The target is a CBS domain-containing protein from a Poribacteria bacterium, and the sequence shown may be one domain of it.

Target sequence: MDARTLSLPISTLDYKQPATVPVGSPVSIVIDMMQDGRHGCVLVVDEDEQLVGIITERDLLQHVSGQRAAPTEFKVEQVMTPDPEALRASDPIAFALNLMHLGHFRHVPLCVWDDQEEAYPIGIISTRDILEHIAIFIEHQD

The starting design is a 65-residue minibinder with four helices: MSEEIEKILEEYPDDNSDAIHEVLKLILSRMSEEKAVKTAREFVEFAKKNGLSEAFVEFLEKLLQ

The target's site is mostly helical. It offers nonpolar surface at L6, A94, F95, L97, L131, I134 and I138, polar groups at N98, H101 and T127, and charges at R58, R106, R128, E132 and E139. All structures and outcomes here are computed predictions, not laboratory measurements.

Each trial alters the running best, which at first is the starting design. Changes always refer to the binder, and the residues they contact belong to the target.

What happens with Y12->Q/E42->Y/F43->L/F56->R? Binder Y12 makes a backbone hydrogen bond to target R106, E42 meets D2 and A3, F43 touches L6, and F56 lies against L97, N98 and H101.

Prediction: The variant underperforms by a wide margin in silico, and it cannot be placed reliably on the target. Putting a charge where F56 covers partly nonpolar surface is a plausible cause, though no change is isolated.

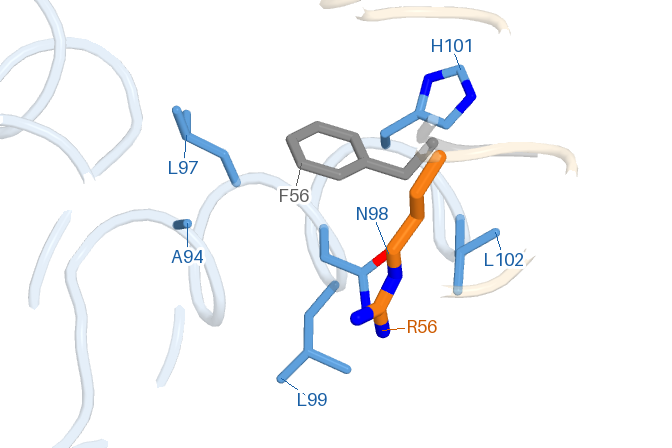
F56->R overlaid on the earlier pose near target L97, N98 and H101, with the old side chain gray, the new one orange and target residues blue. These views use one predicted model apiece and draw its polar contacts as dashes; a bond that most other predictions lack is treated as absent in the text.

How does M31->I/F43->W fare? Binder M31 rests on target I138, and F43 on L6.

Prediction: This pair outperforms the start and becomes the running best. I31 keeps the I138 contact, while W43 spans target A3, L6, I134 and I138 and hydrogen-bonds to T5. The larger ring, with its NH donor, may bridge these parts of the site, but the two changes share the credit.

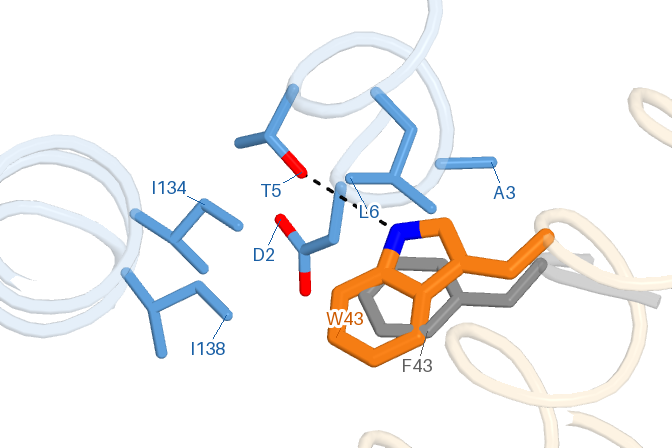
F43->W among target A3, T5, L6, I134 and I138.

What follows from Y12->D/D14->E/N16->E/F46->N? Binder Y12 bonds to target R106 through its backbone, and D14 grazes R58. N16 hydrogen-bonds to R106, T127 and the F105 backbone, while F46 covers S7, P92 and A94.

Prediction: It underperforms heavily. E16 forms a salt bridge with target R106 and still bonds to T127, but loses the F105 bond. N46 retains only a hydrogen bond to S7. The added charge pair apparently cannot make up for what is lost.

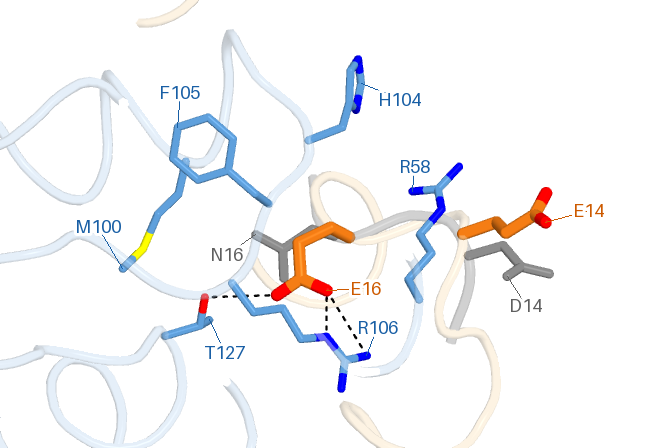
N16->E and D14->E near target R58, F105, R106 and T127.

Where does M1->K/S2->N/T39->M/F56->Q lead? Binder M1 touches target A135 and E139, S2 hydrogen-bonds to E132, T39 skims D2 and A3, and F56 covers L97, N98 and H101.

Prediction: The result greatly underperforms the running best. M39 reaches target A3 and I138, but K1 has no lasting contact, N2 touches E132 without the bond, and Q56 keeps only N98. Glutamine probably cannot replace the ring's broad face, although the losses at the start of the binder may also count.

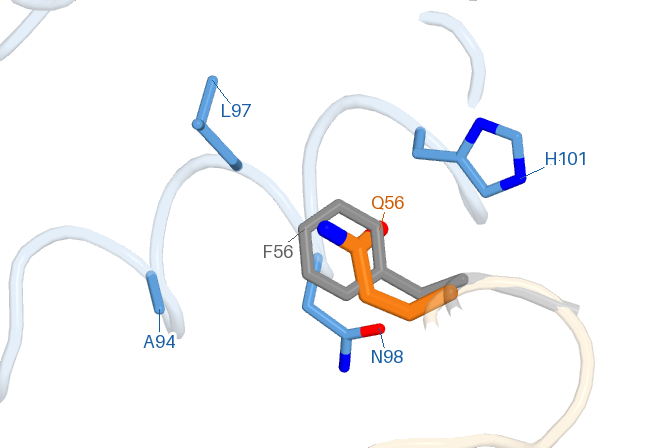
F56->Q beside target A94, L97, N98 and H101.

What about N16->D/L28->V/K38->I/S53->H? Binder N16 bonds to target F105, R106 and T127, L28 grazes I138, and K38 touches the target's M1. S53 hydrogen-bonds to N98 and rests on L102.

Prediction: This set underperforms by a large margin. D16 forms salt bridges with target R58 and R106 but loses asparagine's hydrogen bonds, perhaps because a carboxylate has no donor. H53 keeps its backbone bond to N98 without the side-chain one, and V28 and I38 make no stable contact.

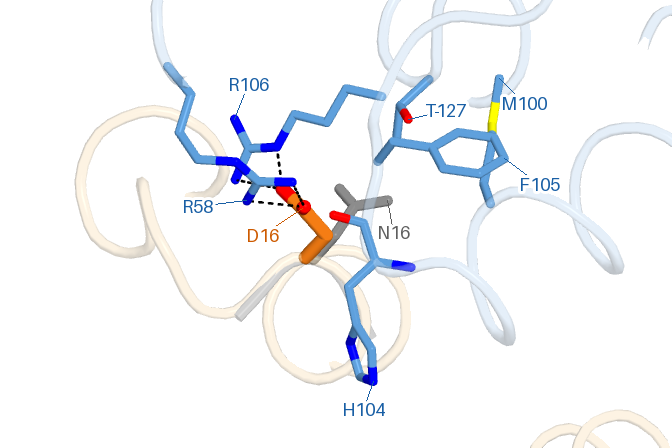
N16->D with target R58, H104, F105, R106 and T127.

How does S17->D/I31->M/W43->F/F56->L compare? Binder S17 hydrogen-bonds to target H101, I31 touches I138, W43 bridges the T5 and I134 regions, and F56 covers L97, N98 and H101.

Prediction: In silico it strongly underperforms. D17 and M31 keep their partners, but F43 loses target T5, I134 and I138, and L56 no longer reaches L97. Undoing the earlier gain may contribute, as may leucine's smaller surface.

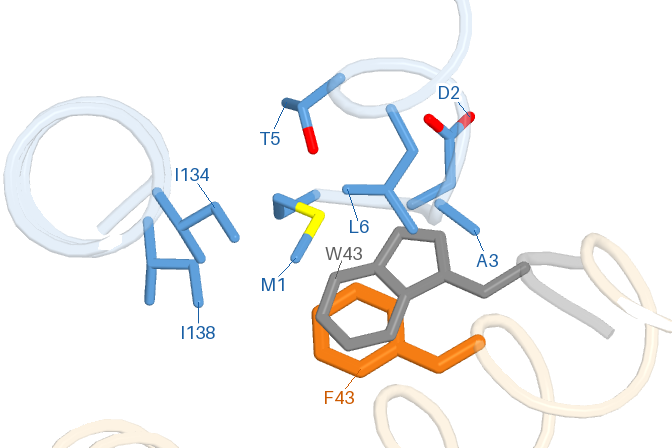
W43->F near target A3, T5, L6, I134 and I138.

What is the effect of I31->D/L52->I? Binder I31 lies on target I138, and L52 on A94, F95 and N98.

Prediction: The variant performs about the same, so the running best stays. I52 keeps leucine's partners, as suits a similar nonpolar side chain. D31 only brushes I138, suggesting that close packing from position 31 is dispensable.

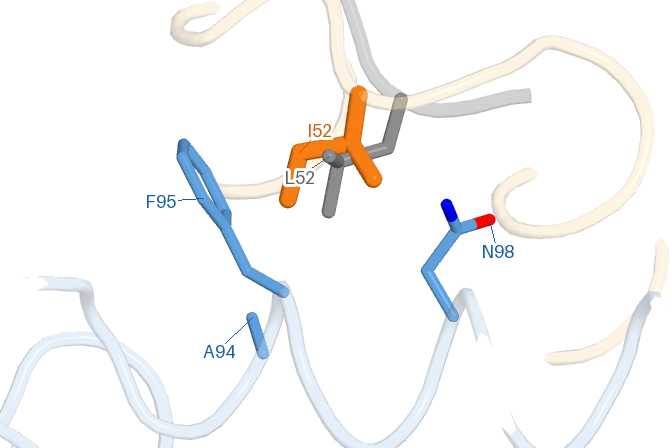
L52->I against target A94, F95 and N98.

And W43->F/F46->Y? Binder W43 touches target A3, L6, I134 and I138 and bonds to T5, while F46 covers S7, P92 and A94.

Prediction: It roughly matches the running best and is not kept. F43 contacts target A3, T5 and L6, and Y46 contacts L6, S7 and A94. Other aromatic pairs can apparently serve here, which cautions against treating tryptophan as essential.

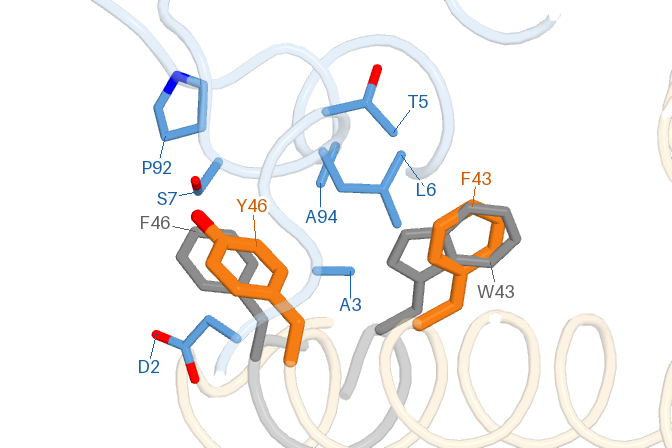
W43->F and F46->Y near target T5, L6, S7, P92 and A94.

What comes of E6->D/N16->E/L28->S/L52->V? Binder E6 forms a salt bridge with target R128, and N16 bonds to F105, R106 and T127. L28 skims I138, and L52 meets A94, F95 and N98.

Prediction: The design underperforms severely. D6 keeps its bridge, E16 trades the hydrogen bonds for a bridge to R106, S28 loses contact, and V52 falls short of A94. Binder I20 also leaves target L97 and L131, so the cost may be spread across polar and nonpolar contacts.

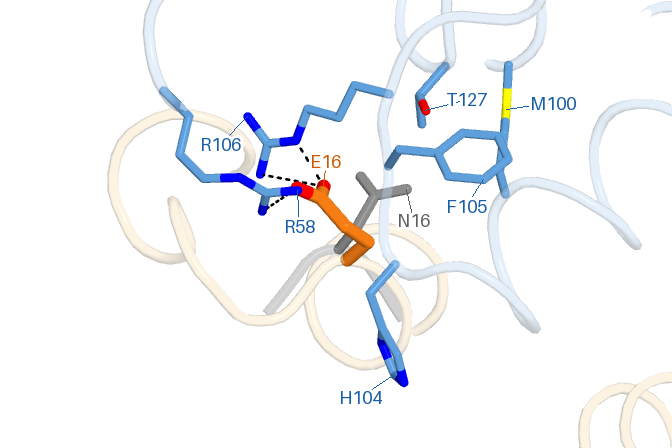
N16->E beside target H104, F105, R106 and T127.

How does S2->V/L9->Q/T39->K/E42->F turn out? Binder S2 hydrogen-bonds to target E132, and L9 lies along R106 and R128 with a backbone bond to R106. T39 grazes D2 and A3, and E42 bonds to the A3 backbone.

Prediction: It underperforms. K39 gains hydrogen bonds to target D2 and Q141, but V2 and F42 make contact without bonding, and Q9 keeps only R128. Binder N16 also loses its bond to R106. Leucine may help organize this region by lying against the arginines' hydrocarbon stems.

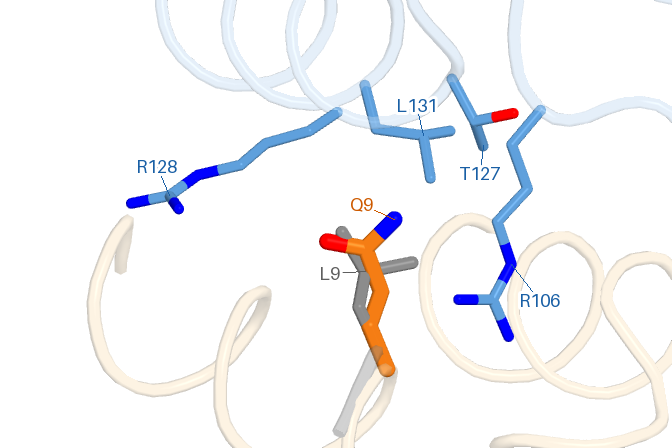
L9->Q near target R106, T127, R128 and L131.

What does N16->M/W43->E/A55->Y/F56->Q do? Binder N16 bonds around target R106, W43 spans L6 and I134, A55 makes a backbone bond to H101, and F56 covers L97, N98 and H101.

Prediction: The variant underperforms drastically, with no dependable placement on the target. Removing a hydrogen-bond network and two aromatic rings together probably costs too much, but the individual effects cannot be separated.

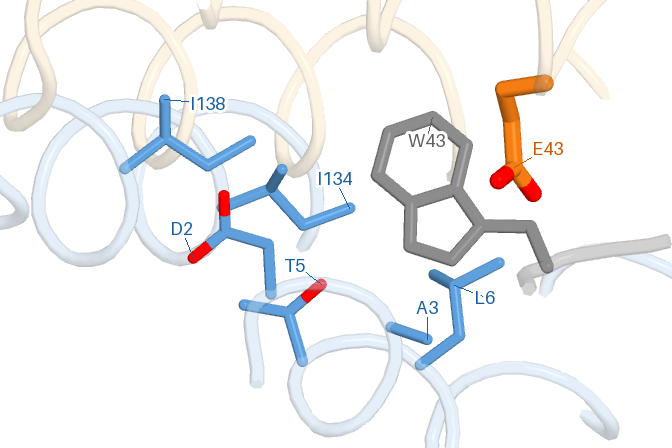
W43->E overlaid on the earlier pose near target T5, L6, I134 and I138.

What about E6->K/D14->Y/V23->A/N50->Q? Binder E6 pairs with target R128, D14 brushes R58, V23 touches L131, and N50 touches F95.

Prediction: This set outperforms the running best and is carried forward. Y14 now rests against target R58, A23 and Q50 keep their partners, and K6 touches R128 without a salt bridge. Target L131 gains binder I27 and loses I20. These contacts do not clearly explain the gain, though the R128 bridge seems unnecessary.

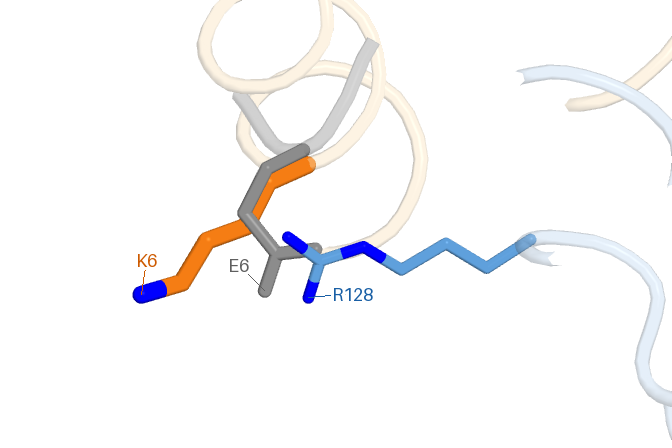
E6->K beside target R128.

How does P13->V/N16->D/F46->Y/L60->S fare? Binder P13 grazes target R106, and L60 grazes L6. N16 bonds to F105, R106 and T127, while F46 covers L6, S7, P92 and A94.

Prediction: It underperforms by a wide margin. V13, D16 and S60 have no lasting contacts, and Y46 keeps only S7 and A94. Since tyrosine at 46 is tolerated in an earlier combination, losing the N16 network is the likelier cause.

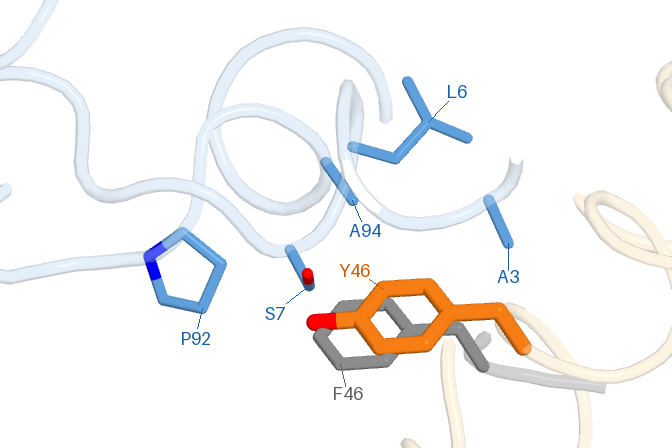
F46->Y among target L6, S7, P92 and A94.

Where does I5->V/Y14->F/S17->K/S53->K lead? Binder I5 touches target L131 and E132, Y14 rests on R58, S17 hydrogen-bonds to H101, and S53 bonds to N98.

Prediction: The variant greatly underperforms in silico. V5 only skims target A135, F14 moves to R106 and T127, K17 moves to H104, and K53 keeps L102 but loses N98. The new partners suggest that the binder shifts, perhaps because long lysines fit poorly in place of small serines.

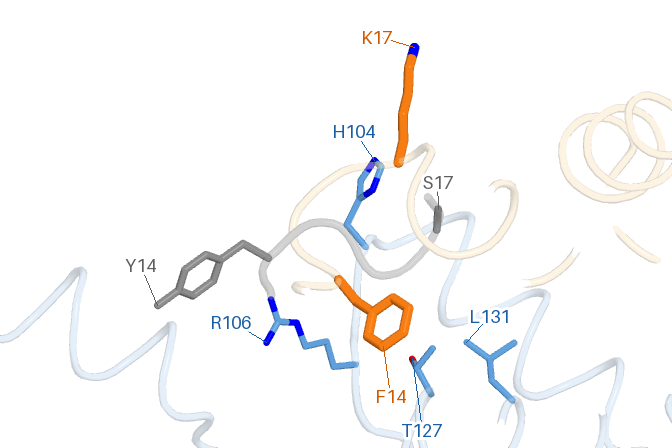
Y14->F and S17->K near target H104, R106 and T127, with the old binder overlaid on the new pose.

What happens with I5->V/K35->G? Binder I5 lies on target L131 and E132, and K35 forms a salt bridge with D142.

Prediction: The pair underperforms. V5 keeps only L131, G35 loses contact, and binder S2 loses its bond to target E132. Shorter reach at position 5 and the missing bridge may both matter, and glycine also tends to destabilize helices.

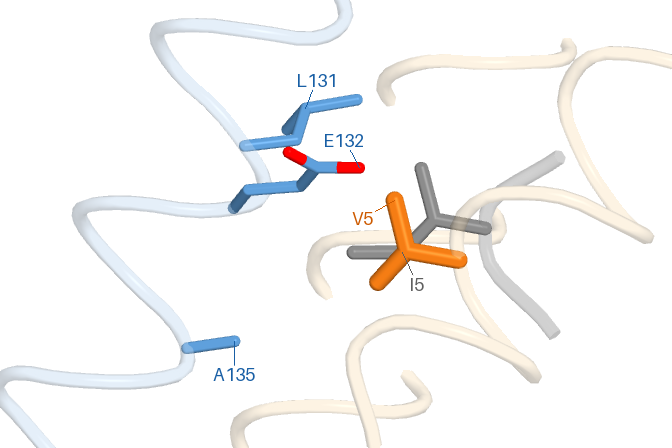
I5->V near target L131, E132 and A135.

What follows from K6->R/Y14->E/S17->A/F59->T? Binder K6 touches target R128 and Y14 touches R58. S17 hydrogen-bonds to H101, and F59 rests against that same histidine.

Prediction: The variant outperforms the running best and replaces it. E14 forms a salt bridge with target R58, A17 sits against H101, and T59 hydrogen-bonds to H101. Binder N16 adds a backbone bond to H104, and I20 reaches M100. Together these gains may outweigh having R6 close to the like-charged R128.

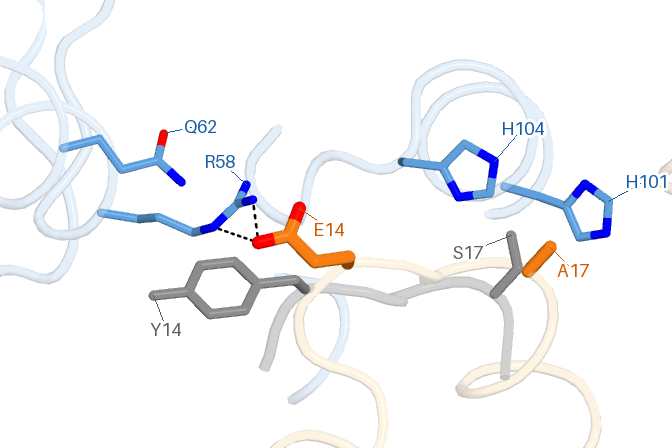
S17->A and Y14->E with target R58, Q62, H101 and H104.

How does E14->D/R30->L/E42->L/F56->R compare? Binder E14 and R30 form salt bridges with target R58 and E139, respectively. E42 brushes D2, A3 and R4, and F56 covers L97, N98 and H101.

Prediction: It underperforms heavily, and no trustworthy bound arrangement emerges. This echoes the other trial with arginine at 56, although disturbing the salt bridges could add to the loss.

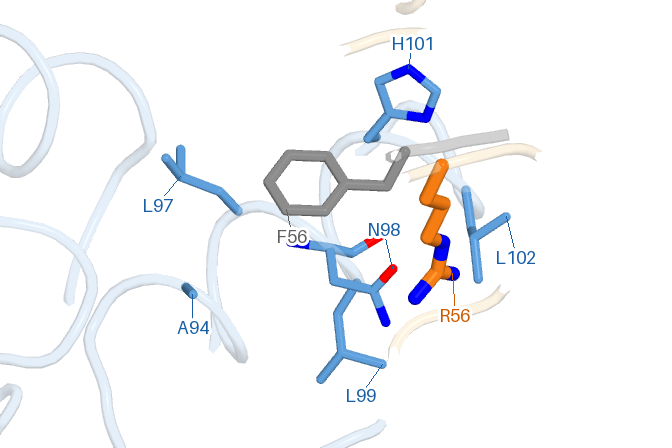
F56->R overlaid on the earlier pose beside target L97, N98 and H101.

The overall best design carries E6->R/D14->E/S17->A/V23->A/M31->I/F43->W/N50->Q/F59->T. It far outperforms the start in silico, and its interface is predicted with confidence.

Final sequence: MSEEIRKILEEYPEDNADAIHEALKLILSRISEEKAVKTAREWVEFAKKQGLSEAFVETLEKLLQ

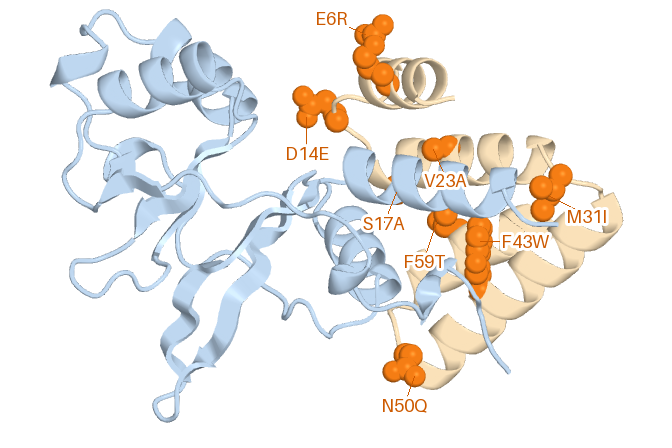
The final complex, with the target pale blue, the binder pale orange and side chains that differ from the start as orange spheres.

For this target, the predictions favor nonpolar coverage combined with well-placed hydrogen bonds. They favor phenylalanine at binder position 56, over target L97, N98 and H101, and asparagine at 16, whose amide can both donate and accept bonds near F105, R106 and T127. Every variant replacing either fares far worse, though always alongside other changes.

Aromatic rings at binder positions 43 and 46 suit the surface around target L6, and leucine or isoleucine at 52 suits A94 and F95. Binder I5, L9, I20, L24 and I27 extend the nonpolar contact. Near target N98 and H101, the best design uses small side chains: A17, S53 and T59. Its E14 and R30 complement target R58 and E139, while positions 6 and 31 appear more permissive.

The predictions argue against charged, polar or smaller replacements at 56, acids at 16 even when they form salt bridges, and long or bulky side chains at 17 and 53.